# Design review: a helical minibinder for a bacterial activator of HSP90 ATPase

The target is a bacterial activator of HSP90 ATPase, possibly a single domain of the full protein.

Target sequence: MRDPFSAYTDLQSIRYASYTNRWQSKESNTDMSSGYKINKEIKVKAHKSEVWKALTTPELITHYLMGAHVLSDWKVGSKIVYQGNFNGIDFRDEGIIDILDFERRYQYSYWSKNHGTENKPENYVSISYMIMDDNDGVIIKLTQSNYKSEKIAKSMEYIWDLILGNLKRFLENKQA

Starting design: MSKVKDEAAKFLSPPNGPPNLEILKKVKKILTEKLDLNNPEEKRLLEIVDRLIKIAEEEEKKKQ

A model of the two together, with the target as the first chain:
Amino acid sequence: MRDPFSAYTDLQSIRYASYTNRWQSKESNTDMSSGYKINKEIKVKAHKSEVWKALTTPELITHYLMGAHVLSDWKVGSKIVYQGNFNGIDFRDEGIIDILDFERRYQYSYWSKNHGTENKPENYVSISYMIMDDNDGVIIKLTQSNYKSEKIAKSMEYIWDLILGNLKRFLENKQA
Amino acid sequence: MSKVKDEAAKFLSPPNGPPNLEILKKVKKILTEKLDLNNPEEKRLLEIVDRLIKIAEEEEKKKQ
Repeated sequence: MRDPFSAYTDLQSIRYASYTNRWQSKESNTDMSSGYKINKEIKVKAHKSEVWKALTTPELITHYLMGAHVLSDWKVGSKIVYQGNFNGIDFRDEGIIDILDFERRYQYSYWSKNHGTENKPENYVSISYMIMDDNDGVIIKLTQSNYKSEKIAKSMEYIWDLILGNLKRFLENKQA
Repeated sequence: MSKVKDEAAKFLSPPNGPPNLEILKKVKKILTEKLDLNNPEEKRLLEIVDRLIKIAEEEEKKKQ
């Protein structure tokens, strides 16, 4: 593969068009009124390359997602699995990578066997990490969507605070 | 470092989607046995699990 930058340039054009459609279409946010979202931001004193590695490297992921093992080919459209065991209860979150925009955005959609739903497209939830430059580090923005109710989404905000706190500490301790 | 709190947060967090009542009750039993309820973060985690259980129970009643 001698011309990866041409492919990268083509992906950036597609990403720009998709981004523009999302902002120009009210359907991206308001038509998802049956699904609820969590939005979180953290500021991290780390380089975006270290953040990208932490989000996409299985050996690093287990340091801040305790007990999780990740399997994927790490390509858009590839299967991705987060799996492990909590005190005798197995979990297996199965999904597909939607976006893998190097050092800028990582998104996948997934379904979990432990949530009492069938493995059907309407039962998938999506999670998106966005990495934005900041003066002395980065801002990581997390969006978790397609929760069935506002009460569930609000309850899950504390869980995300714990996870993002672990990620921030992991990244900032490597810089110290 | 509270490993059970962080393991539970991963188990309950983002890949998990909508709550499953039977699994939430198992999680509550485990956390009740292992968490230090004098620790505010661990107490709050158990309160969140209780809230998720109440939501799931309300949804089960609507199906009756």

All structures and outcomes here are computed rather than measured, so even convincing effects on binding remain predictions.

The starting binder has 64 residues in three helices. Helix 1 lies against the target's M66, F86 and L162, with binder F11 touching an aromatic and aliphatic patch formed by F86, I89 and F91. Binder K10 makes a salt bridge with target D93. A proline-rich loop then passes target Y110 and H115, helix 2 returns to F86 and I89, and helix 3 follows the target helix from K151 to I159.

Each mutant is compared with the parent, the best design at that point. Edited positions always belong to the binder, and the residues they contact belong to the target.

## The loop and the aromatic patch

The first mutant, S13→N, P18→S and V27→Y, underperforms badly in silico. S13 and P18 only graze the target, while V27 rests on F86, where tyrosine may be too bulky. The mutant cannot be placed reliably, so its contacts offer no test of that idea.

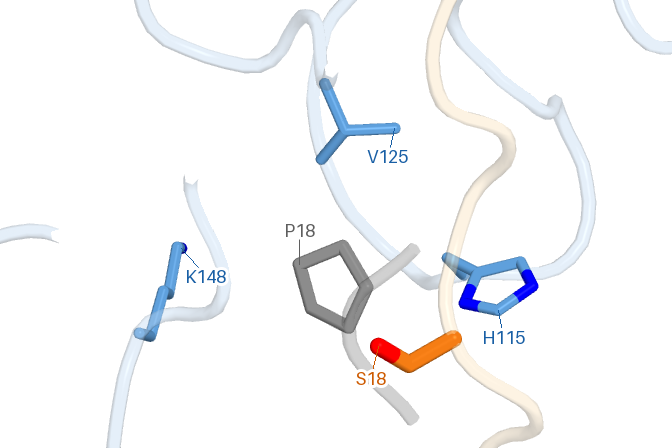
P18→S overlaid on the parent's pose near target H115, V125 and K148, with the old side chain gray, the new one orange and target residues blue. Throughout, dashed lines are the polar contacts of just the one model drawn; the text counts only contacts that most of the models share.

With N16→Y, N20→H and I48→S, the modelled interaction gets weaker. Y16 keeps the backbone hydrogen bond to H115 and adds contacts with F91 and D93, and H20 settles against N114 and G116. However, the small, polar S48 largely gives up isoleucine's packing on S155, Y158 and I159, and binder K10 leaves F91. These losses may outweigh the loop's gains.

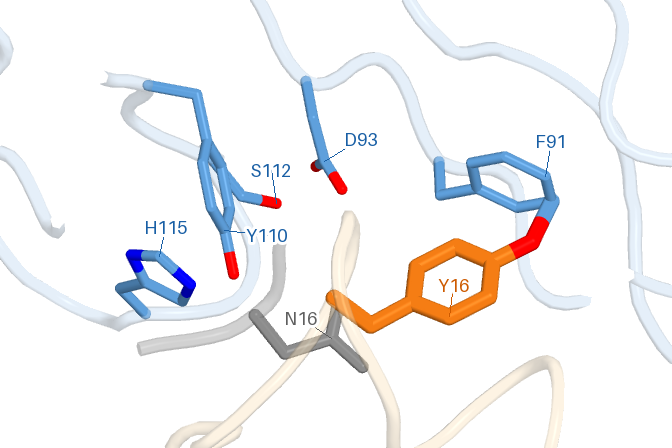
N16→Y beside target F91, D93, Y110, S112 and H115.

D6→T, E7→H and I30→V together underperform by a wide margin in silico. In the parent, D6 hydrogen-bonds to N166, E7 lies on M66 and F86, and I30 touches F86 and N87. No dependable pose emerges to show which disturbance matters.

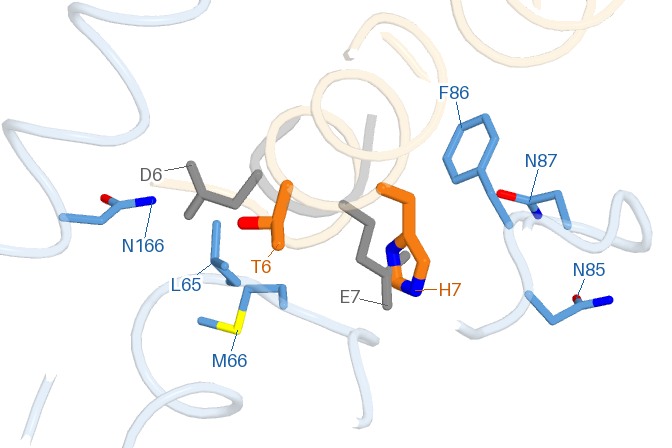
E7→H and D6→T overlaid on the parent's pose near target M66, F86 and N166.

Combining N16→Y, G17→T and I55→W makes the modelled interaction much weaker. All three edits add bulk: two in the loop near H115, and one where I55 meets K151 and I152. Crowding is plausible, but the mutant's placement is too uncertain to confirm it.

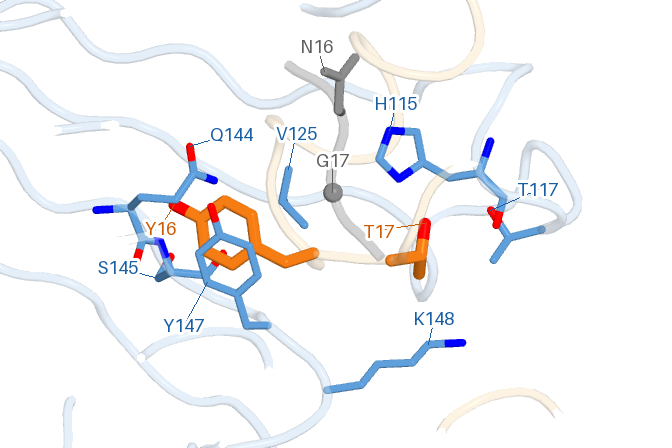
N16→Y and G17→T overlaid on the parent's pose near target H115, V125, Y147 and K148.

N20→F alone underperforms severely in silico. N20 only brushes N114, H115 and G116, yet replacing it leaves no reliable pose. A purely hydrophobic ring may suit this polar target loop poorly. Size seems a less likely explanation, since the earlier H20, a ring that can hydrogen-bond, finds a place here.

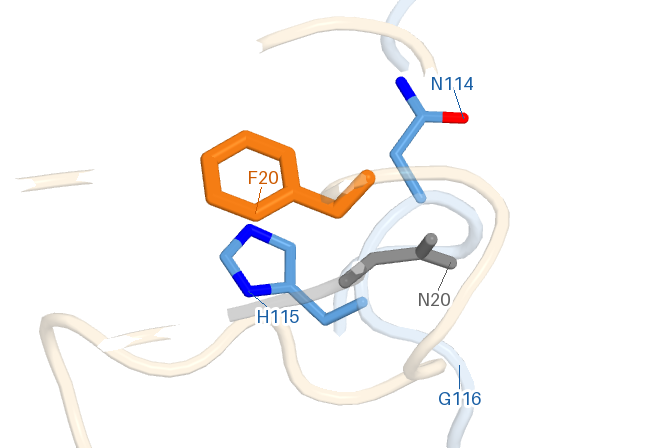
N20→F overlaid on the parent's pose near target N114, H115 and G116.

## The helix contacts and the loop beside H115

The modelled interaction gets far weaker with K26→P, E41→M and R51→K. In the parent, K26 leans on I89, E41 hydrogen-bonds to Y158 through its backbone, and R51 skims S155. The mutant has no trustworthy pose. Proline is the natural suspect because it could break helix 2, though the edit is not tested alone.

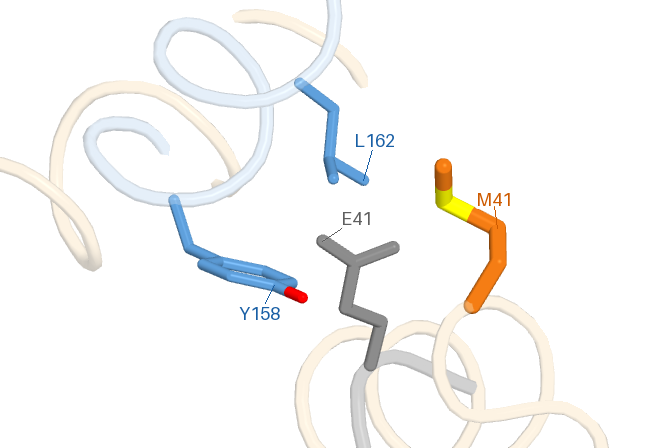
E41→M overlaid on the parent's pose near target Y158 and L162.

E41→M, I48→H and I55→L also underperform heavily in silico. Histidine brings a polar ring to the spot where I48 packs against Y158 and I159, and leucine reshapes the contact with K151 and I152. With the placement unresolved, a mismatch at position 48 is only an inference, though it agrees with the serine mutant.

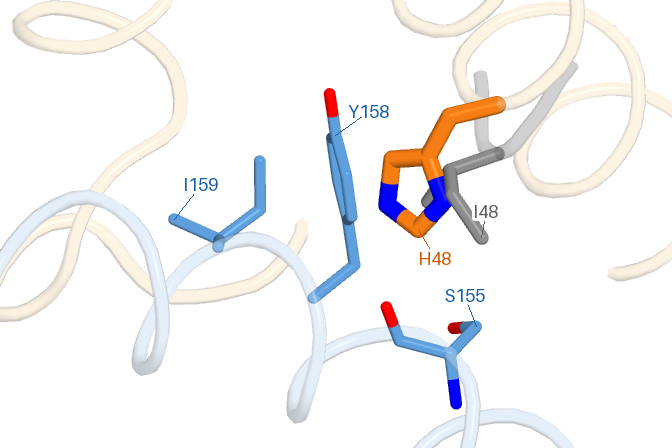
I48→H beside target S155, Y158 and I159.

The mutant carrying P15→G, P19→M and E41→K outperforms the parent in silico. G15 trades proline's packing on D93 and Y110 for a backbone hydrogen bond to H115. M19 lies against N114 and H115, where P19 makes only glancing contact, and K41 retains the backbone bond to Y158. Binder N16 also gains hydrogen bonds to the backbone of N146 and K148. Removing prolines probably lets the loop refit, but the credit cannot be divided. All three edits carry forward in the new parent.

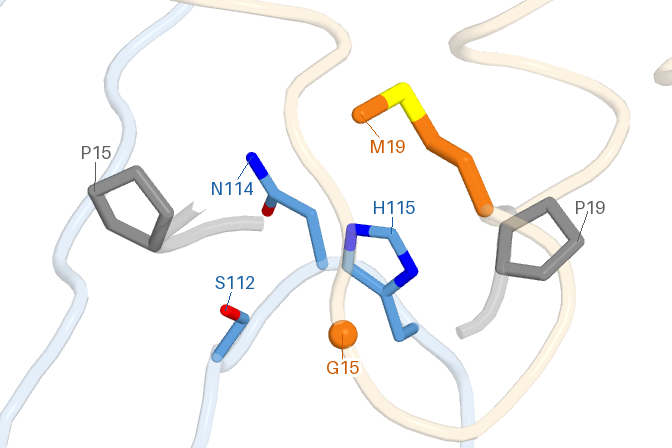
P15→G and P19→M beside target S112, N114 and H115, with the old binder overlaid on the new pose.

With I23→V, L31→I and I55→H, the modelled interaction gets much weaker. Position 23 moves from N114 to I89, position 31 loses its faint contact with F86, and H55 keeps I152 but releases K151. Binder K10, though unedited, shifts toward M66 and loses A68, F91 and its salt bridge with D93, which may account for much of the decline.

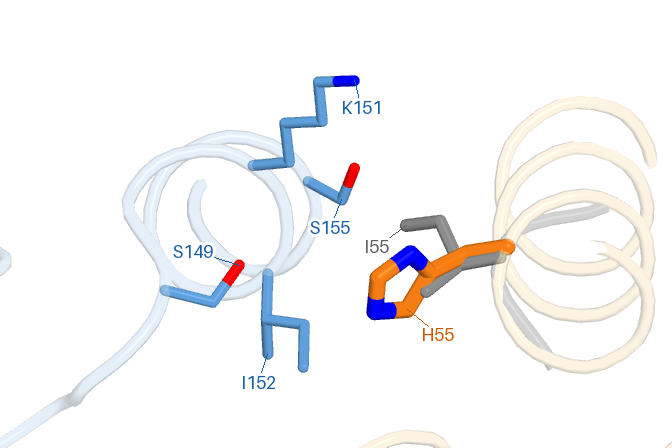
I55→H beside target K151, I152 and S155.

N16→D, I23→L and K26→M underperform sharply in silico and yield no credible pose. The parent's N16 nestles among N123, V125, Y147 and K148 and hydrogen-bonds to the target backbone. Aspartate adds a charge and removes the side-chain donor, a possible cost alongside the altered packing of I23 on N114 and K26 on I89.

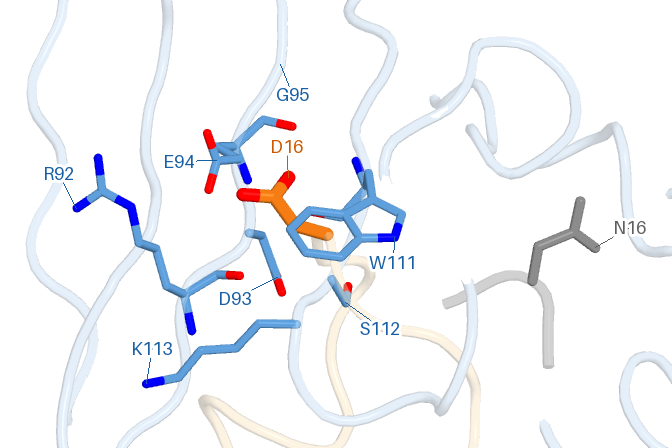
N16→D overlaid on the parent's pose near target D93, W111 and S112.

R44→K leaves the modelled interaction essentially unchanged. Both long, basic side chains lie against Y158, suggesting that this contact does not need arginine's guanidinium group. The parent keeps R44.

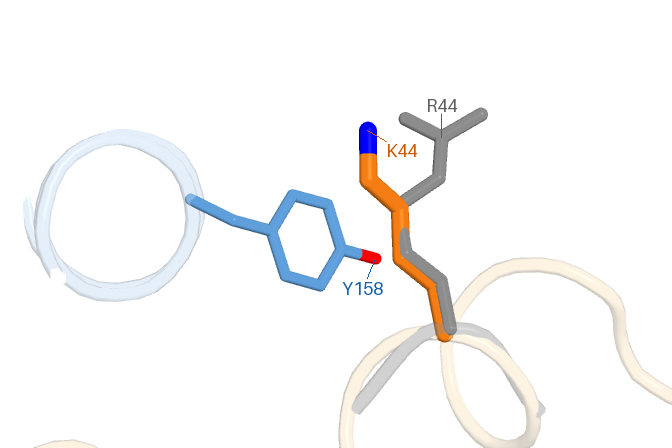
R44→K beside target Y158.

## Helix 1 and the start of the loop

The single edit F11→N underperforms in silico. Phenylalanine sits against F86, I89 and F91, whereas the smaller, polar asparagine leaves that patch for M66. The binder shifts: its V4 loses F86, K5 loses L162, and D6 loses the bond to N166. New loop contacts with W160 and H115 do not make up the difference, so F11 appears to hold helix 1 in position.

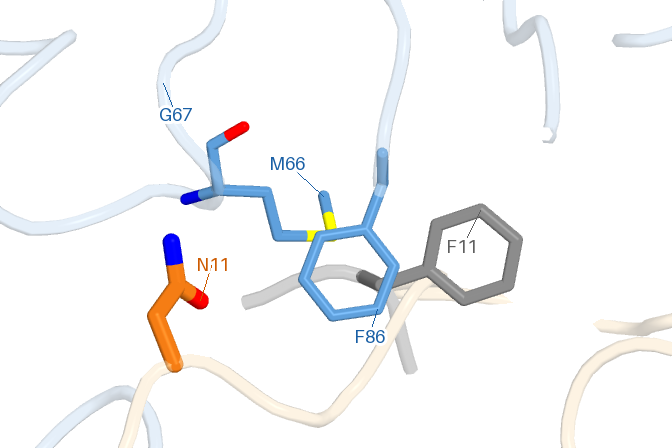
F11→N beside target M66, G67 and F86, with the old binder overlaid on the new pose.

L12→Y, P18→T and I30→Y make the modelled interaction far weaker. The parent packs L12 on I159, P18 on I152, and I30 on F86 and N87. The tyrosines may overfill sites suited to aliphatic side chains, but there is no dependable pose in which to check.

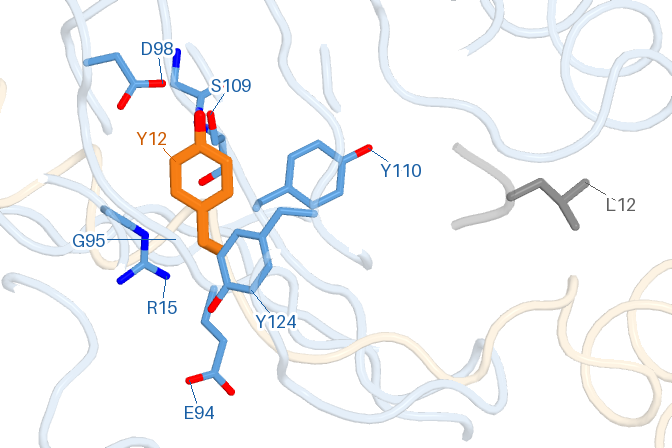
L12→Y overlaid on the parent's pose near target E94, Y108 and Y110.

K10→Y, R44→I and E58→D underperform the parent in silico. Y10 preserves the packing on L65, A68 and F91 and adds Y82, but replaces the D93 salt bridge with a hydrogen bond. The shorter I44 no longer holds Y158, while position 58 stays on the fringe of K151. Binder L12 also loses I159, and N20 its bond to G116. Lost charge pairing and lost packing could both contribute.

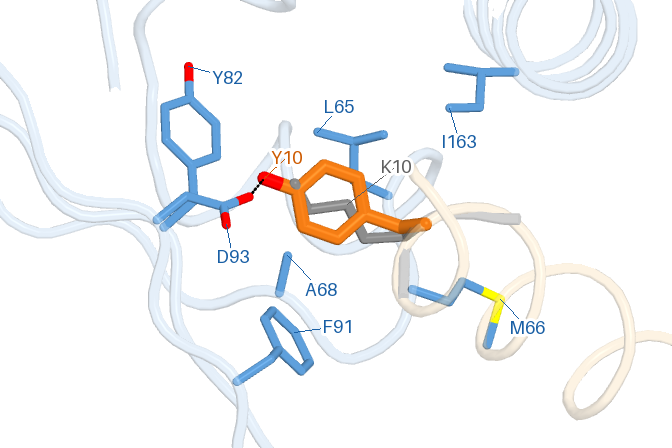
K10→Y beside target L65, A68, Y82, F91 and D93.

With P14→G alone, the modelled interaction gets much stronger. P14 packs on Q144, Y147 and M156 and makes a backbone hydrogen bond to Y110; G14 instead bonds to H115. Binder S13 now meets W160, G15 switches its backbone bond from H115 to S112, and N16 pairs backbone to backbone with K148, although M19 stops packing on H115. Glycine's flexibility and free backbone NH probably let the loop follow the target more closely. This mutant becomes the parent.

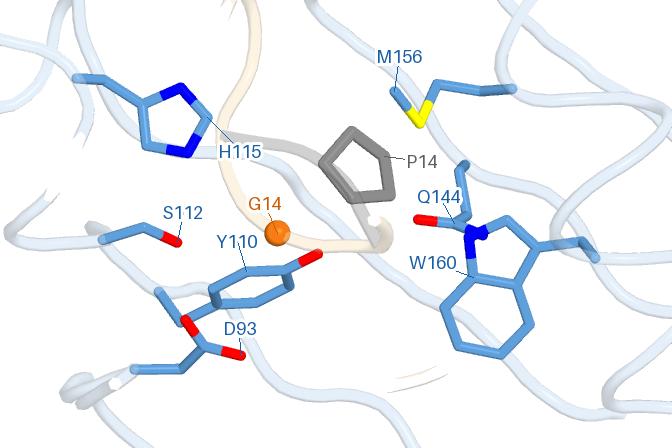
P14→G beside target Y110, S112, H115, M156 and W160.

E7→K, L12→T and I23→L underperform greatly in silico. They reverse the charge beside M66 and F86, reduce the hydrophobic surface facing I159, and reshape the contact with N114. The resulting pose is too uncertain to single out a cause.

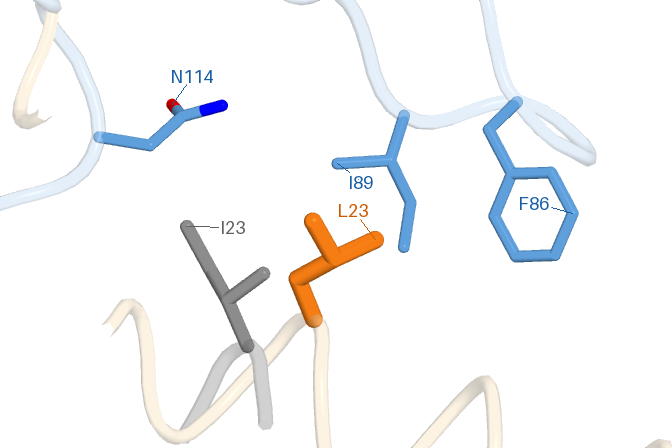
I23→L overlaid on the parent's pose near target F86, I89 and N114.

## The whole interface

The best design carries P14→G, P15→G, P19→M and E41→K. It far outperforms the starting design in silico, and its interface is predicted with confidence.

Final design: MSKVKDEAAKFLSGGNGPMNLEILKKVKKILTEKLDLNNPKEKRLLEIVDRLIKIAEEEEKKKQ

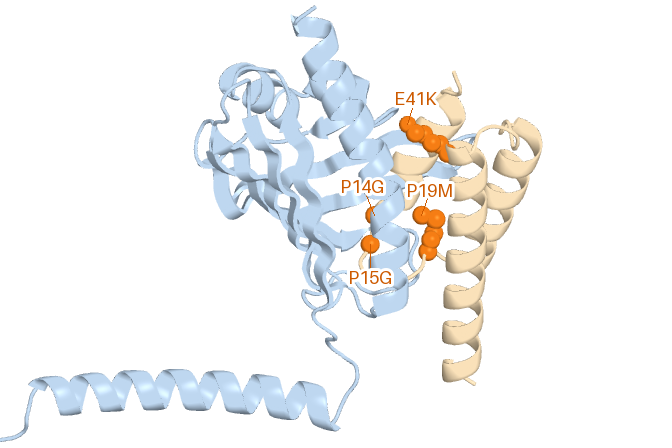
The final complex, with the target pale blue, the binder pale orange and side chains that differ from the start shown as orange spheres.

The predictions favor a flexible loop held between well-packed helices. Glycine at binder position 14 has the clearest support. Together with G15, it belongs to a stretch that offers backbone hydrogen bonds to target S112 and H115, while the polar N16 and N20 bond to the target's backbone. M19 and K41 fit this design, but neither is shown to help alone, and K41 sits near the like charge of target R169.

On the helices, the predictions favor aromatic F11 against target F86, I89 and F91, and a long basic residue, either arginine or lysine, at position 44 against Y158. Evidence from combined edits also supports keeping K10 paired with target D93, and aliphatic L12 and I48 against target I159.

The clearest things to avoid are a rigid proline at binder position 14, phenylalanine at 20 and a small polar residue at 11. More tentatively, the predictions disfavor polar side chains at 48 and extra bulk where helix 2 meets target F86.